Researcher: The target is a cysteine peptidase family C39 domain-containing protein from Thalassolituus, possibly a single domain of it.

Target sequence: MKWIYSLLLVVSMTVMTASADNAELESSGCAHMLATLLNERVGQTLTEADAFWLLLLNGDVQKIAESNGFSLMDIRLAAKAVGVEARAYRSDDLLLDLAERTRVQNDGPYLLLQDRTDGADRFMLYDGEEEGYVWLRDPFAGKVRVPASEFNGLFVPYVVIIEEQSPGFSGL

Starting minibinder sequence: SERERRAEFVARLERRIARIGETLERAGASREARELFEEFAREFLRRLRRAVDEGDDEGLDFFERFAR

Structure prediction before any mutation:
């Protein structure tokens, strides 16, 4: 199982870096969630390390280093490098808008940003709403859920959606 | 030639990665973050060179996107 040791080493070093300094580039889970999103939506076979390099090689490295994190623009440029259009939309009611988008277009999962009070960003995926809960993927904890009544307050009012053709979402 | 194109692509990507490393140092990245970056860079370049050596056209098309 040689690949297991290589994967465990990469994950362990990423976690050690994140736990040692909350300003580390991977503490937000951006690379992990972007790889997951691209793999599921467009059939890519990206590792977390591949998405990390897409973000660094196509993004604004000076700004990334200064802010200790990836921006929505870095995500859009990384997706563009693999031929995928990703767009950020503002929503004043994420719960309502994402439930409607799932029902009408069914083009998820959707990428969300949690601006934590300790200053460390956290990227997560929205997987849908069921029985009063929103289902999410946390880059470190995996599949999690939150009560729908609490969902809007946990995230910044933006969502990133993968669009392979002309944009159809008109939220702004 | 195809071999020359692939060699130039590898050299270009290695230079870009070196410049990213310099930017991280100037921005004050911790020693631990710089060591992690260096390990990721070695593994990434190893995968790239393996794809070149094996003539893996699908893998090379993927890696060429990183050179934009």
């Amino acid at each position: 199982m040689k690949w297991i040791y290589s994967l465990l080493l990469v994950v362990s070093m990423t976690v050690m870096t994140a736990s040692a300094d909350n300003a580390e580039l991977e503490s937000s889970g951006c690379a992990h969630m972007l790889a997951t999103l691209l793999n599921e939506r467009v059939g890519q076979t990206l590792t977390e390390a591949d998405a990390f390099w897409l973000l660094l090689l196509n993004g604004d490295v000076q700004k990334i280093a200064e802010s200790n994190g990836f921006s929505l623009m870095d995500i859009r440029l990384a997706a563009k490098a693999v031929g995928v259009e990703a767009r950020a939309y503002r929503s004043d009611d994420l719960l309502l808008d994402l439930a409607e988008r799932t029902r009408v277009q069914n083009d998820g999962p959707y990428l969300l940003l949690q601006d934590r009070t300790d200053g460390a960003d956290r990227f997560m995926l929205y997987d849908g709403e069921e029985e009063g809960y929103v289902w999410l993927r946390d880059p470190f904890a995996g599949k999690v859920r939150v009560p729908a009544s609490e969902f809007n307050g946990l995230f910044v009012p933006y969502v990133v959606i993968i669009e392979e053709q002309s944009p159809g979402f008109s939220g702004l | 030639s195809e071999r020359e194109r692939r060699a130039e692509f590898v050299a270009r990507l290695e230079r870009r990665i070196a410049r990213i490393g310099e930017t991280l140092e100037r921005a004050g990245a911790s020693r631990e973050a710089r060591e992690l970056f260096e390990e990721f860079a070695r593994e990434f370049l190893r995968r790239l060179r393996r794809a070149v050596d094996e003539g893996d056209d699908e893998g090379l098309d993927f890696f060429e996107r990183f050179a934009r």

Modeller: All structures and binding effects here are computed predictions, not measurements.

Researcher: What does L36H do to the binder?

Modeller: It is inferior by the score, so the starting design remains the reference. L36, on helix 2, only grazes target T17, and with histidine the complex has no reliable pose. So faint a contact explains little.

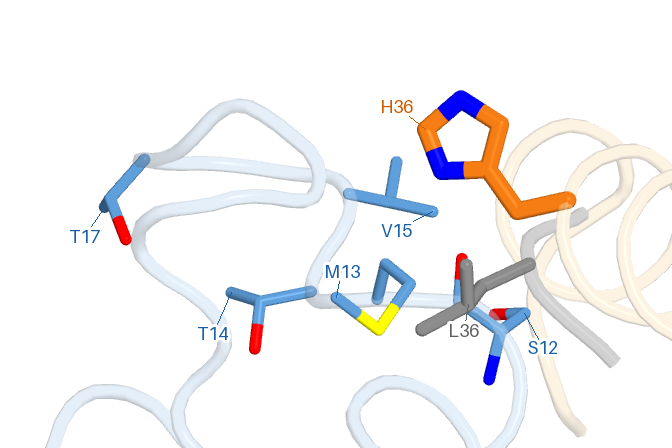
L36H near target M13, T14 and T17, with the old side chain gray, the new one orange and target residues blue. In every panel, a dashed line is a polar contact in that particular model; the discussion ignores those that don't recur across predictions.

Researcher: And R26E, on helix 1?

Modeller: The modelled interface improves, and this becomes the reference. Neither arginine nor glutamate holds a steady contact with the target. The binder settles differently, so the charge reversal may act indirectly.

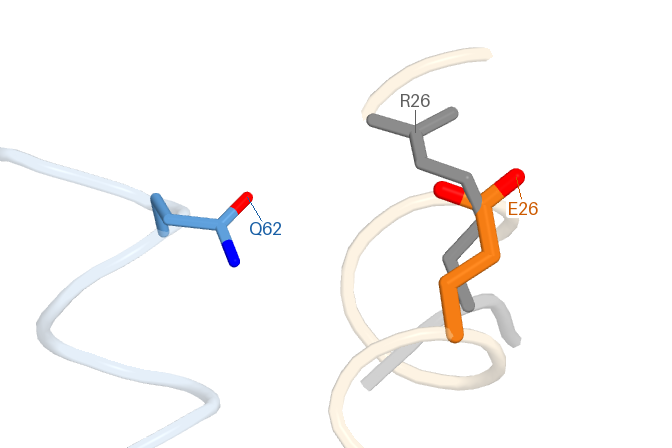
R26E with target Q62.

Researcher: What happens with R16V?

Modeller: Predicted binding is far weaker. R16, on helix 1, lies against target L57 and hydrogen-bonds to its backbone. Valine is short and has no side-chain donor, which may be why no dependable pose emerges.

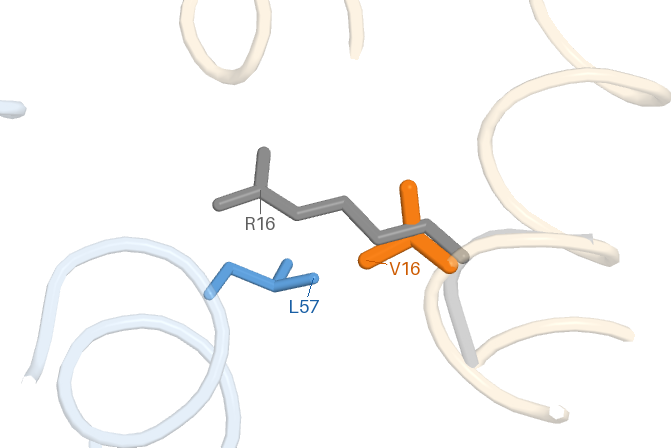
R16V laid onto the earlier design's pose, with target L57.

Researcher: How does L24F fare?

Modeller: Predicted affinity increases, and the swap joins R26E in the reference. On helix 1, leucine touches target L25 and A65, whereas phenylalanine meets L56, V61 and A65. The larger ring plausibly fills this hydrophobic patch more fully. The pose adjusts too, bringing binder F40 against target L25.

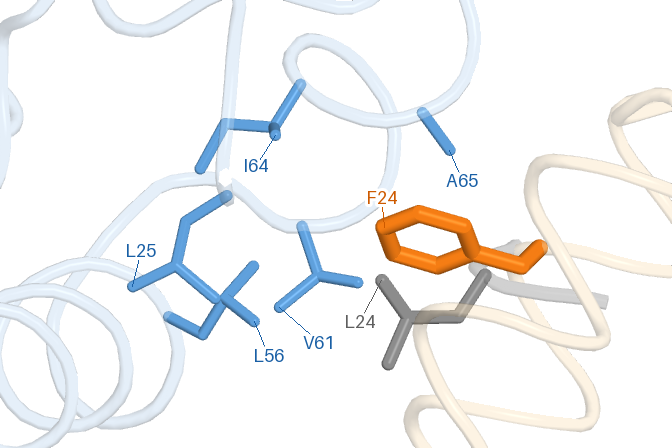
L24F among target L25, L56, V61, I64 and A65.

Researcher: What about F66Y, on helix 3?

Modeller: It is predicted to be advantageous and is carried forward. Phenylalanine rests on target D50 and L54, and tyrosine keeps only L54. As the binder repositions, its A29 reaches target A65 and its S30 backbone hydrogen-bonds to target N68. The benefit may lie in those loop contacts, since the new hydroxyl has no evident partner.

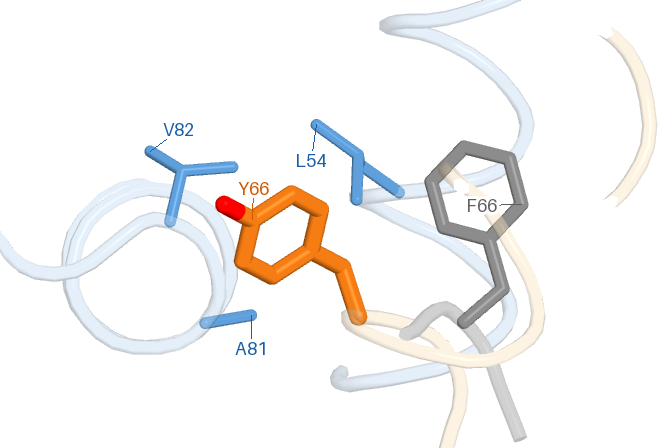
F66Y with target L54, A81 and V82, the old binder laid onto the new pose.

Researcher: Does A27V change anything?

Modeller: It is predicted to be tolerated, with no real gain, so the reference stands. Alanine on helix 1 touches target A65, and valine adds Q62 and E66. However, the pose moves and binder S30 loses its hydrogen bonds to target N68, perhaps cancelling the extra packing.

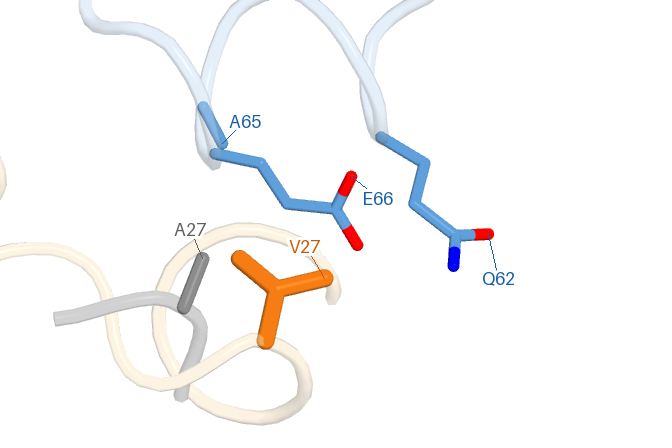
A27V beside target Q62, A65 and E66.

Researcher: And I20V?

Modeller: The modelled interface deteriorates. I20, on helix 1, sits against target L56 and V61. Valine keeps both and also touches W53, but binder S30 lets go of target N68. Being a carbon smaller, valine may fill the hydrophobic space less snugly despite having more neighbours.

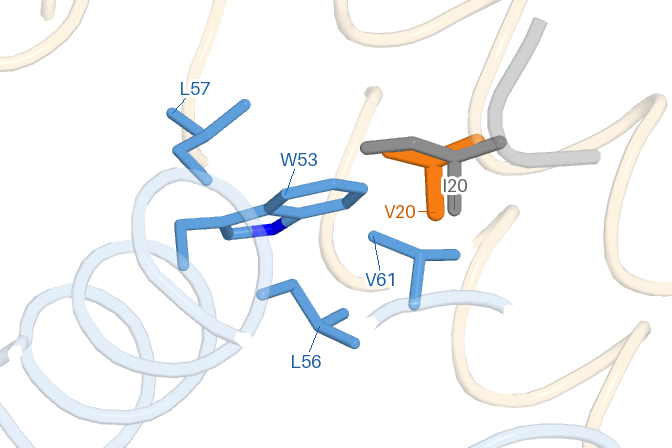
I20V among target W53, L56, L57 and V61.

Researcher: What does R16K do?

Modeller: Predicted affinity decreases. Like arginine, lysine lies on target L57 and hydrogen-bonds to its backbone. Yet the binder moves, and its A29 and S30 lose target A65 and N68. Taken with the valine result, this suggests that arginine's reach and flat guanidinium group matter beyond its charge.

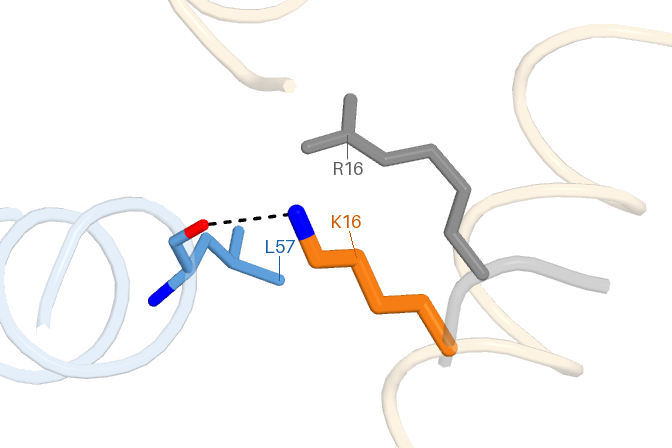
R16K against target L57.

Researcher: How about I17L, also on helix 1?

Modeller: It is far inferior by the score. Both residues press on target W53, though the pose changes, so the contacts alone don't account for it. Isoleucine branches closer to the backbone, and that shape may suit the tryptophan ring better.

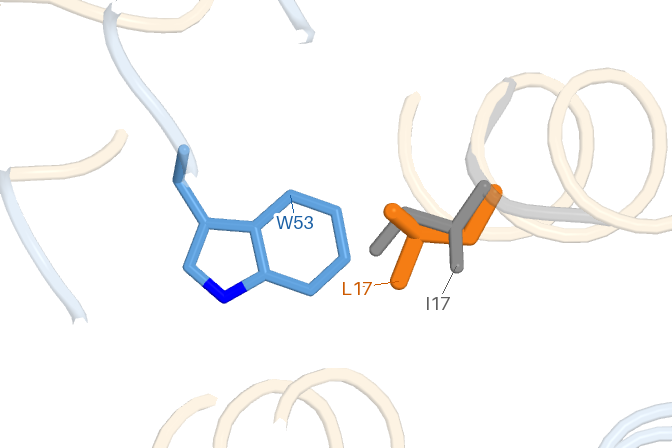
I17L with target W53, the old binder laid onto the new pose.

Researcher: And L13I?

Modeller: Predicted binding is weaker. Leucine on helix 1 reaches target L57, while isoleucine finds no stable contact, possibly because its bulk sits nearer the backbone. In the altered pose, binder Y66 gains a hydrogen bond to target Q44, but binder S30 loses its bonds to target N68.

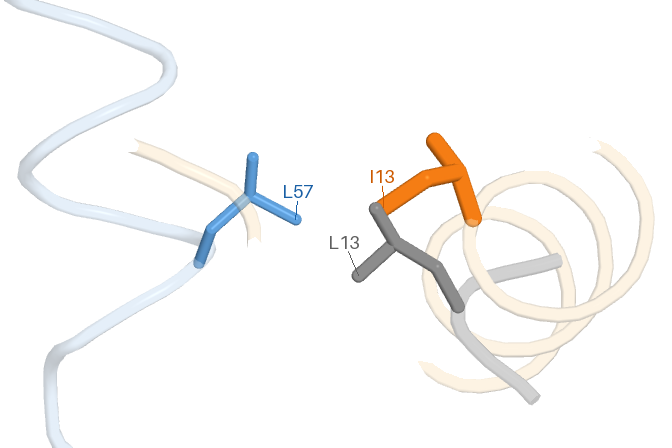
L13I near target L57.

Researcher: What comes of F37N?

Modeller: It is predicted to be damaging. The ring on helix 2 covers target W53 and L56, whereas asparagine merely brushes them and F52. A small polar amide is probably a poor match for this greasy surface. The binder shifts, its I20 meeting target W53 and its F63 target L54, while its S30 releases target N68.

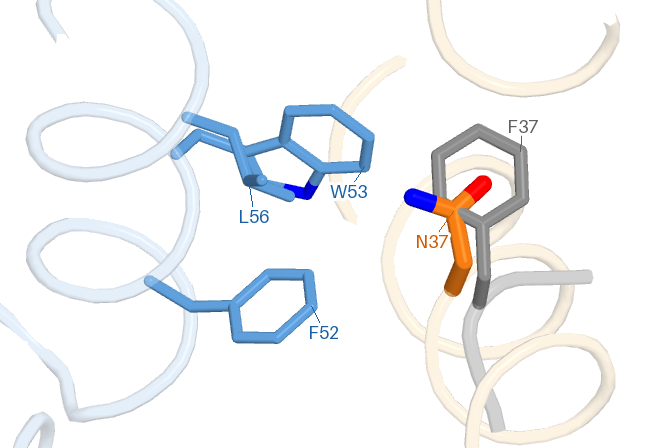
F37N facing target F52, W53 and L56.

Researcher: What about F62T?

Modeller: Predicted affinity is essentially unchanged, and the swap is not kept. F62, on helix 3, leans on target L46, while threonine makes no lasting contact. The binder's A29 and S30 contacts also go as it moves, but its Y66 backbone hydrogen-bonds to target N58. That may compensate, and the ring appears dispensable.

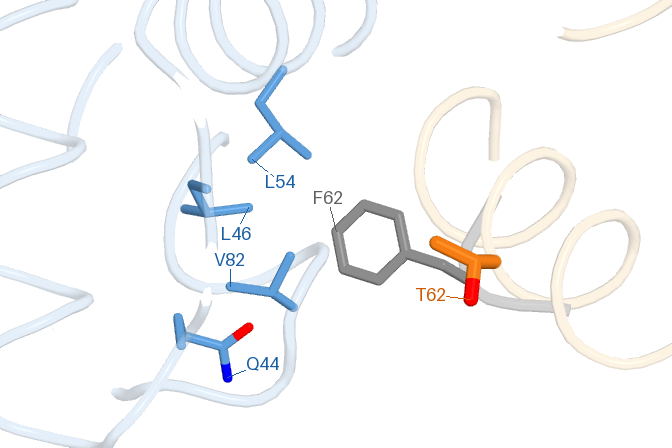
F62T near target Q44, L46, L54 and V82.

Researcher: And its neighbour, F63R?

Modeller: The modelled interface deteriorates. Phenylalanine hardly reaches target D50, and arginine forms a salt bridge with it. But the pose changes, separating binder A29 and S30 from target A65 and N68. The ion pair may not repay the cost of placing a charge beside hydrophobic target residues.

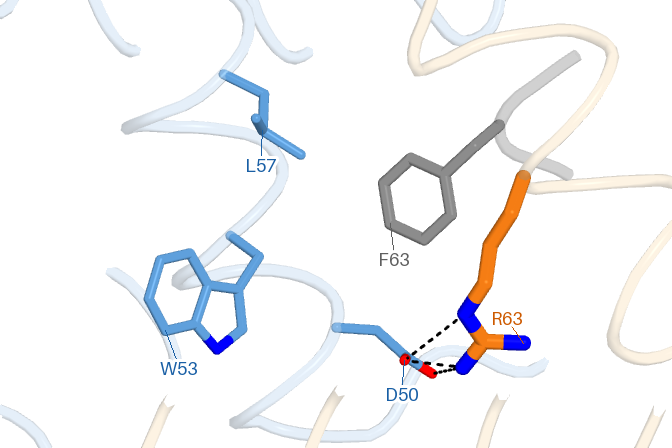
F63R with target D50, W53 and L57.

Researcher: How does R47L do?

Modeller: Predicted affinity decreases sharply. R47, on helix 2, forms a salt bridge with target D50, and uncharged leucine has no steady partner. The binder moves, losing its A29 contact with target A65 and an S30 hydrogen bond to target N68. The salt bridge probably helps anchor the pose.

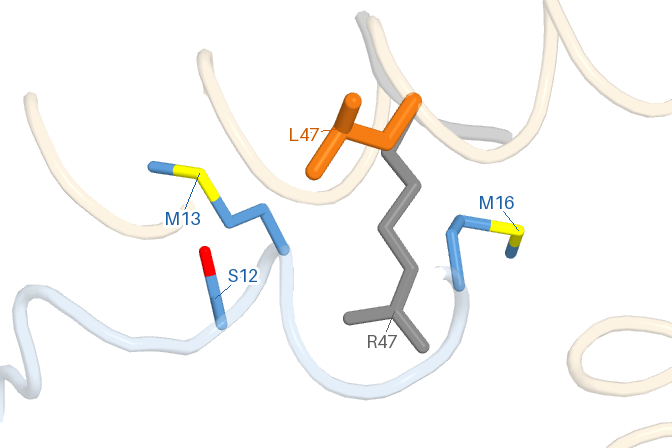
R47L with target S12, M13 and M16, the old binder laid onto the new pose.

Researcher: What happens with F40P?

Modeller: It is predicted to be severely damaging. F40 sits on target A49, F52 and W53, while proline touches only L25 and F52. Proline lacks both the reach and a backbone NH, so it probably leaves a gap and distorts helix 2. The pose moves, and binder S30 parts from target N68.

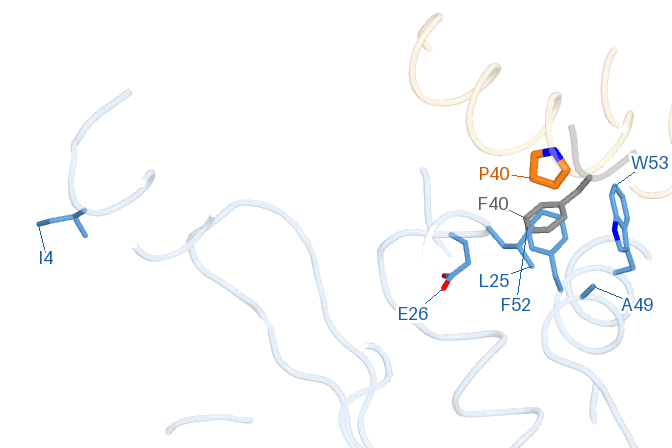
F40P near target L25, A49, F52 and W53.

Researcher: And R47P?

Modeller: It is inferior by the score. The salt bridge to target D50 disappears with nothing in its place, and the displaced binder loses its A29 and S30 contacts. This again suggests that the ion pair matters, though the contacts don't explain why helix-breaking proline costs less than leucine.

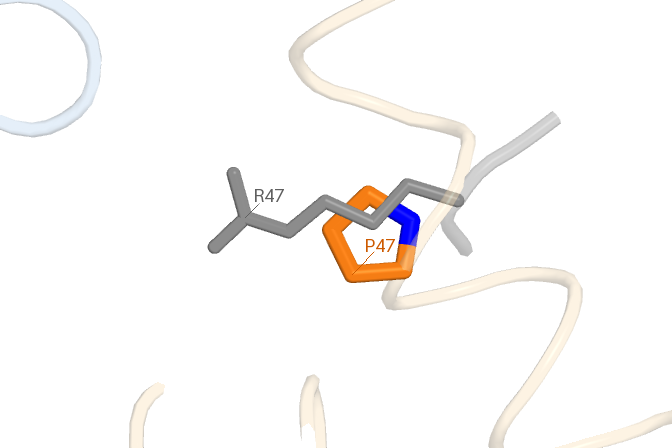
R47P, the old binder laid onto the new pose, with no target residue close enough to draw.

Researcher: What does F40M do?

Modeller: Predicted binding is stronger, making this the reference. Methionine retains the ring's contacts with target A49, F52 and W53 in a changed pose. Unlike proline, it is long and comfortable in a helix, and its flexibility may let it fit the aromatic surface more closely than phenylalanine does.

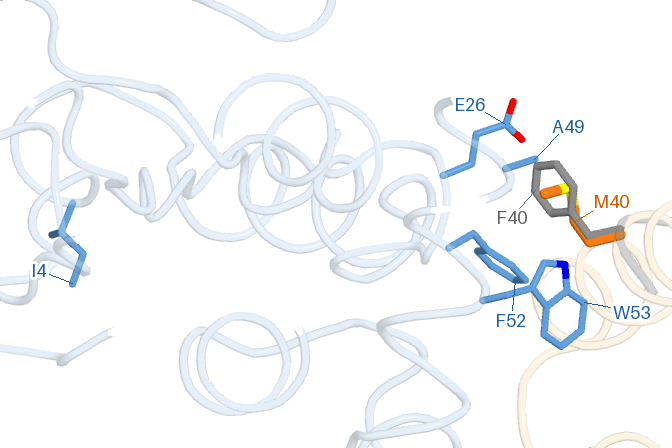
F40M near target A49, F52 and W53.

Researcher: Which design comes out best overall?

Modeller: The one with L24F+R26E+F40M+F66Y. It is far superior to the start by the score, and its interface is predicted with confidence.

Final sequence: SERERRAEFVARLERRIARIGETFEEAGASREARELFEEMAREFLRRLRRAVDEGDDEGLDFFERYAR

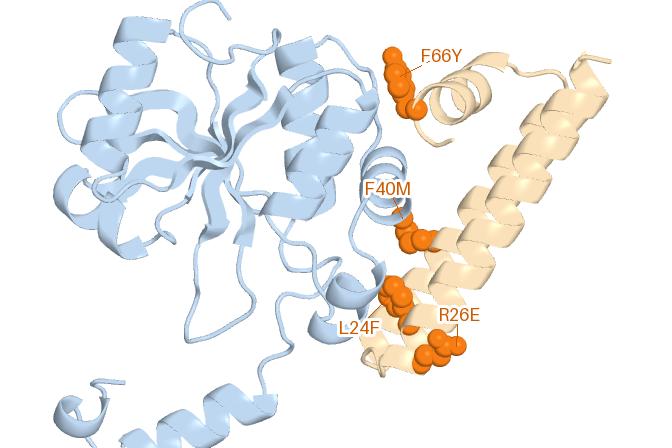
The whole final complex, with the target pale blue, the binder pale orange and side chains that differ from the start as orange spheres.

Researcher: So what does this target want from a binder?

Modeller: The predictions favor well-fitted hydrophobic cover for the target's helical face. Target W53 is central, met by binder I17, F37, M40, A41, F44 and F63. Isoleucine suits binder position 17, a large nonpolar ring suits 37, and flexible methionine suits 40. Binder I20 and the aromatic F24 cover target L56 and V61, while binder L13 reaches target L57.

They also favor arginine at binder 16, for the backbone of target L57, and at binder 47, for target D50. Binder E26 and Y66 seem to help indirectly. The hydrogen bonds from binder S30 to target N68 may contribute, but some steps lose them without a net penalty. Binder positions 27 and 62 allow some latitude.

The predictions argue against proline in helix 2, histidine at binder 36, a small polar residue at 37, arginine at 63 and replacing either anchoring arginine. Even conservative swaps at binder 13, 16, 17 and 20 weaken predicted binding, so exact shape appears to matter as much as chemical class.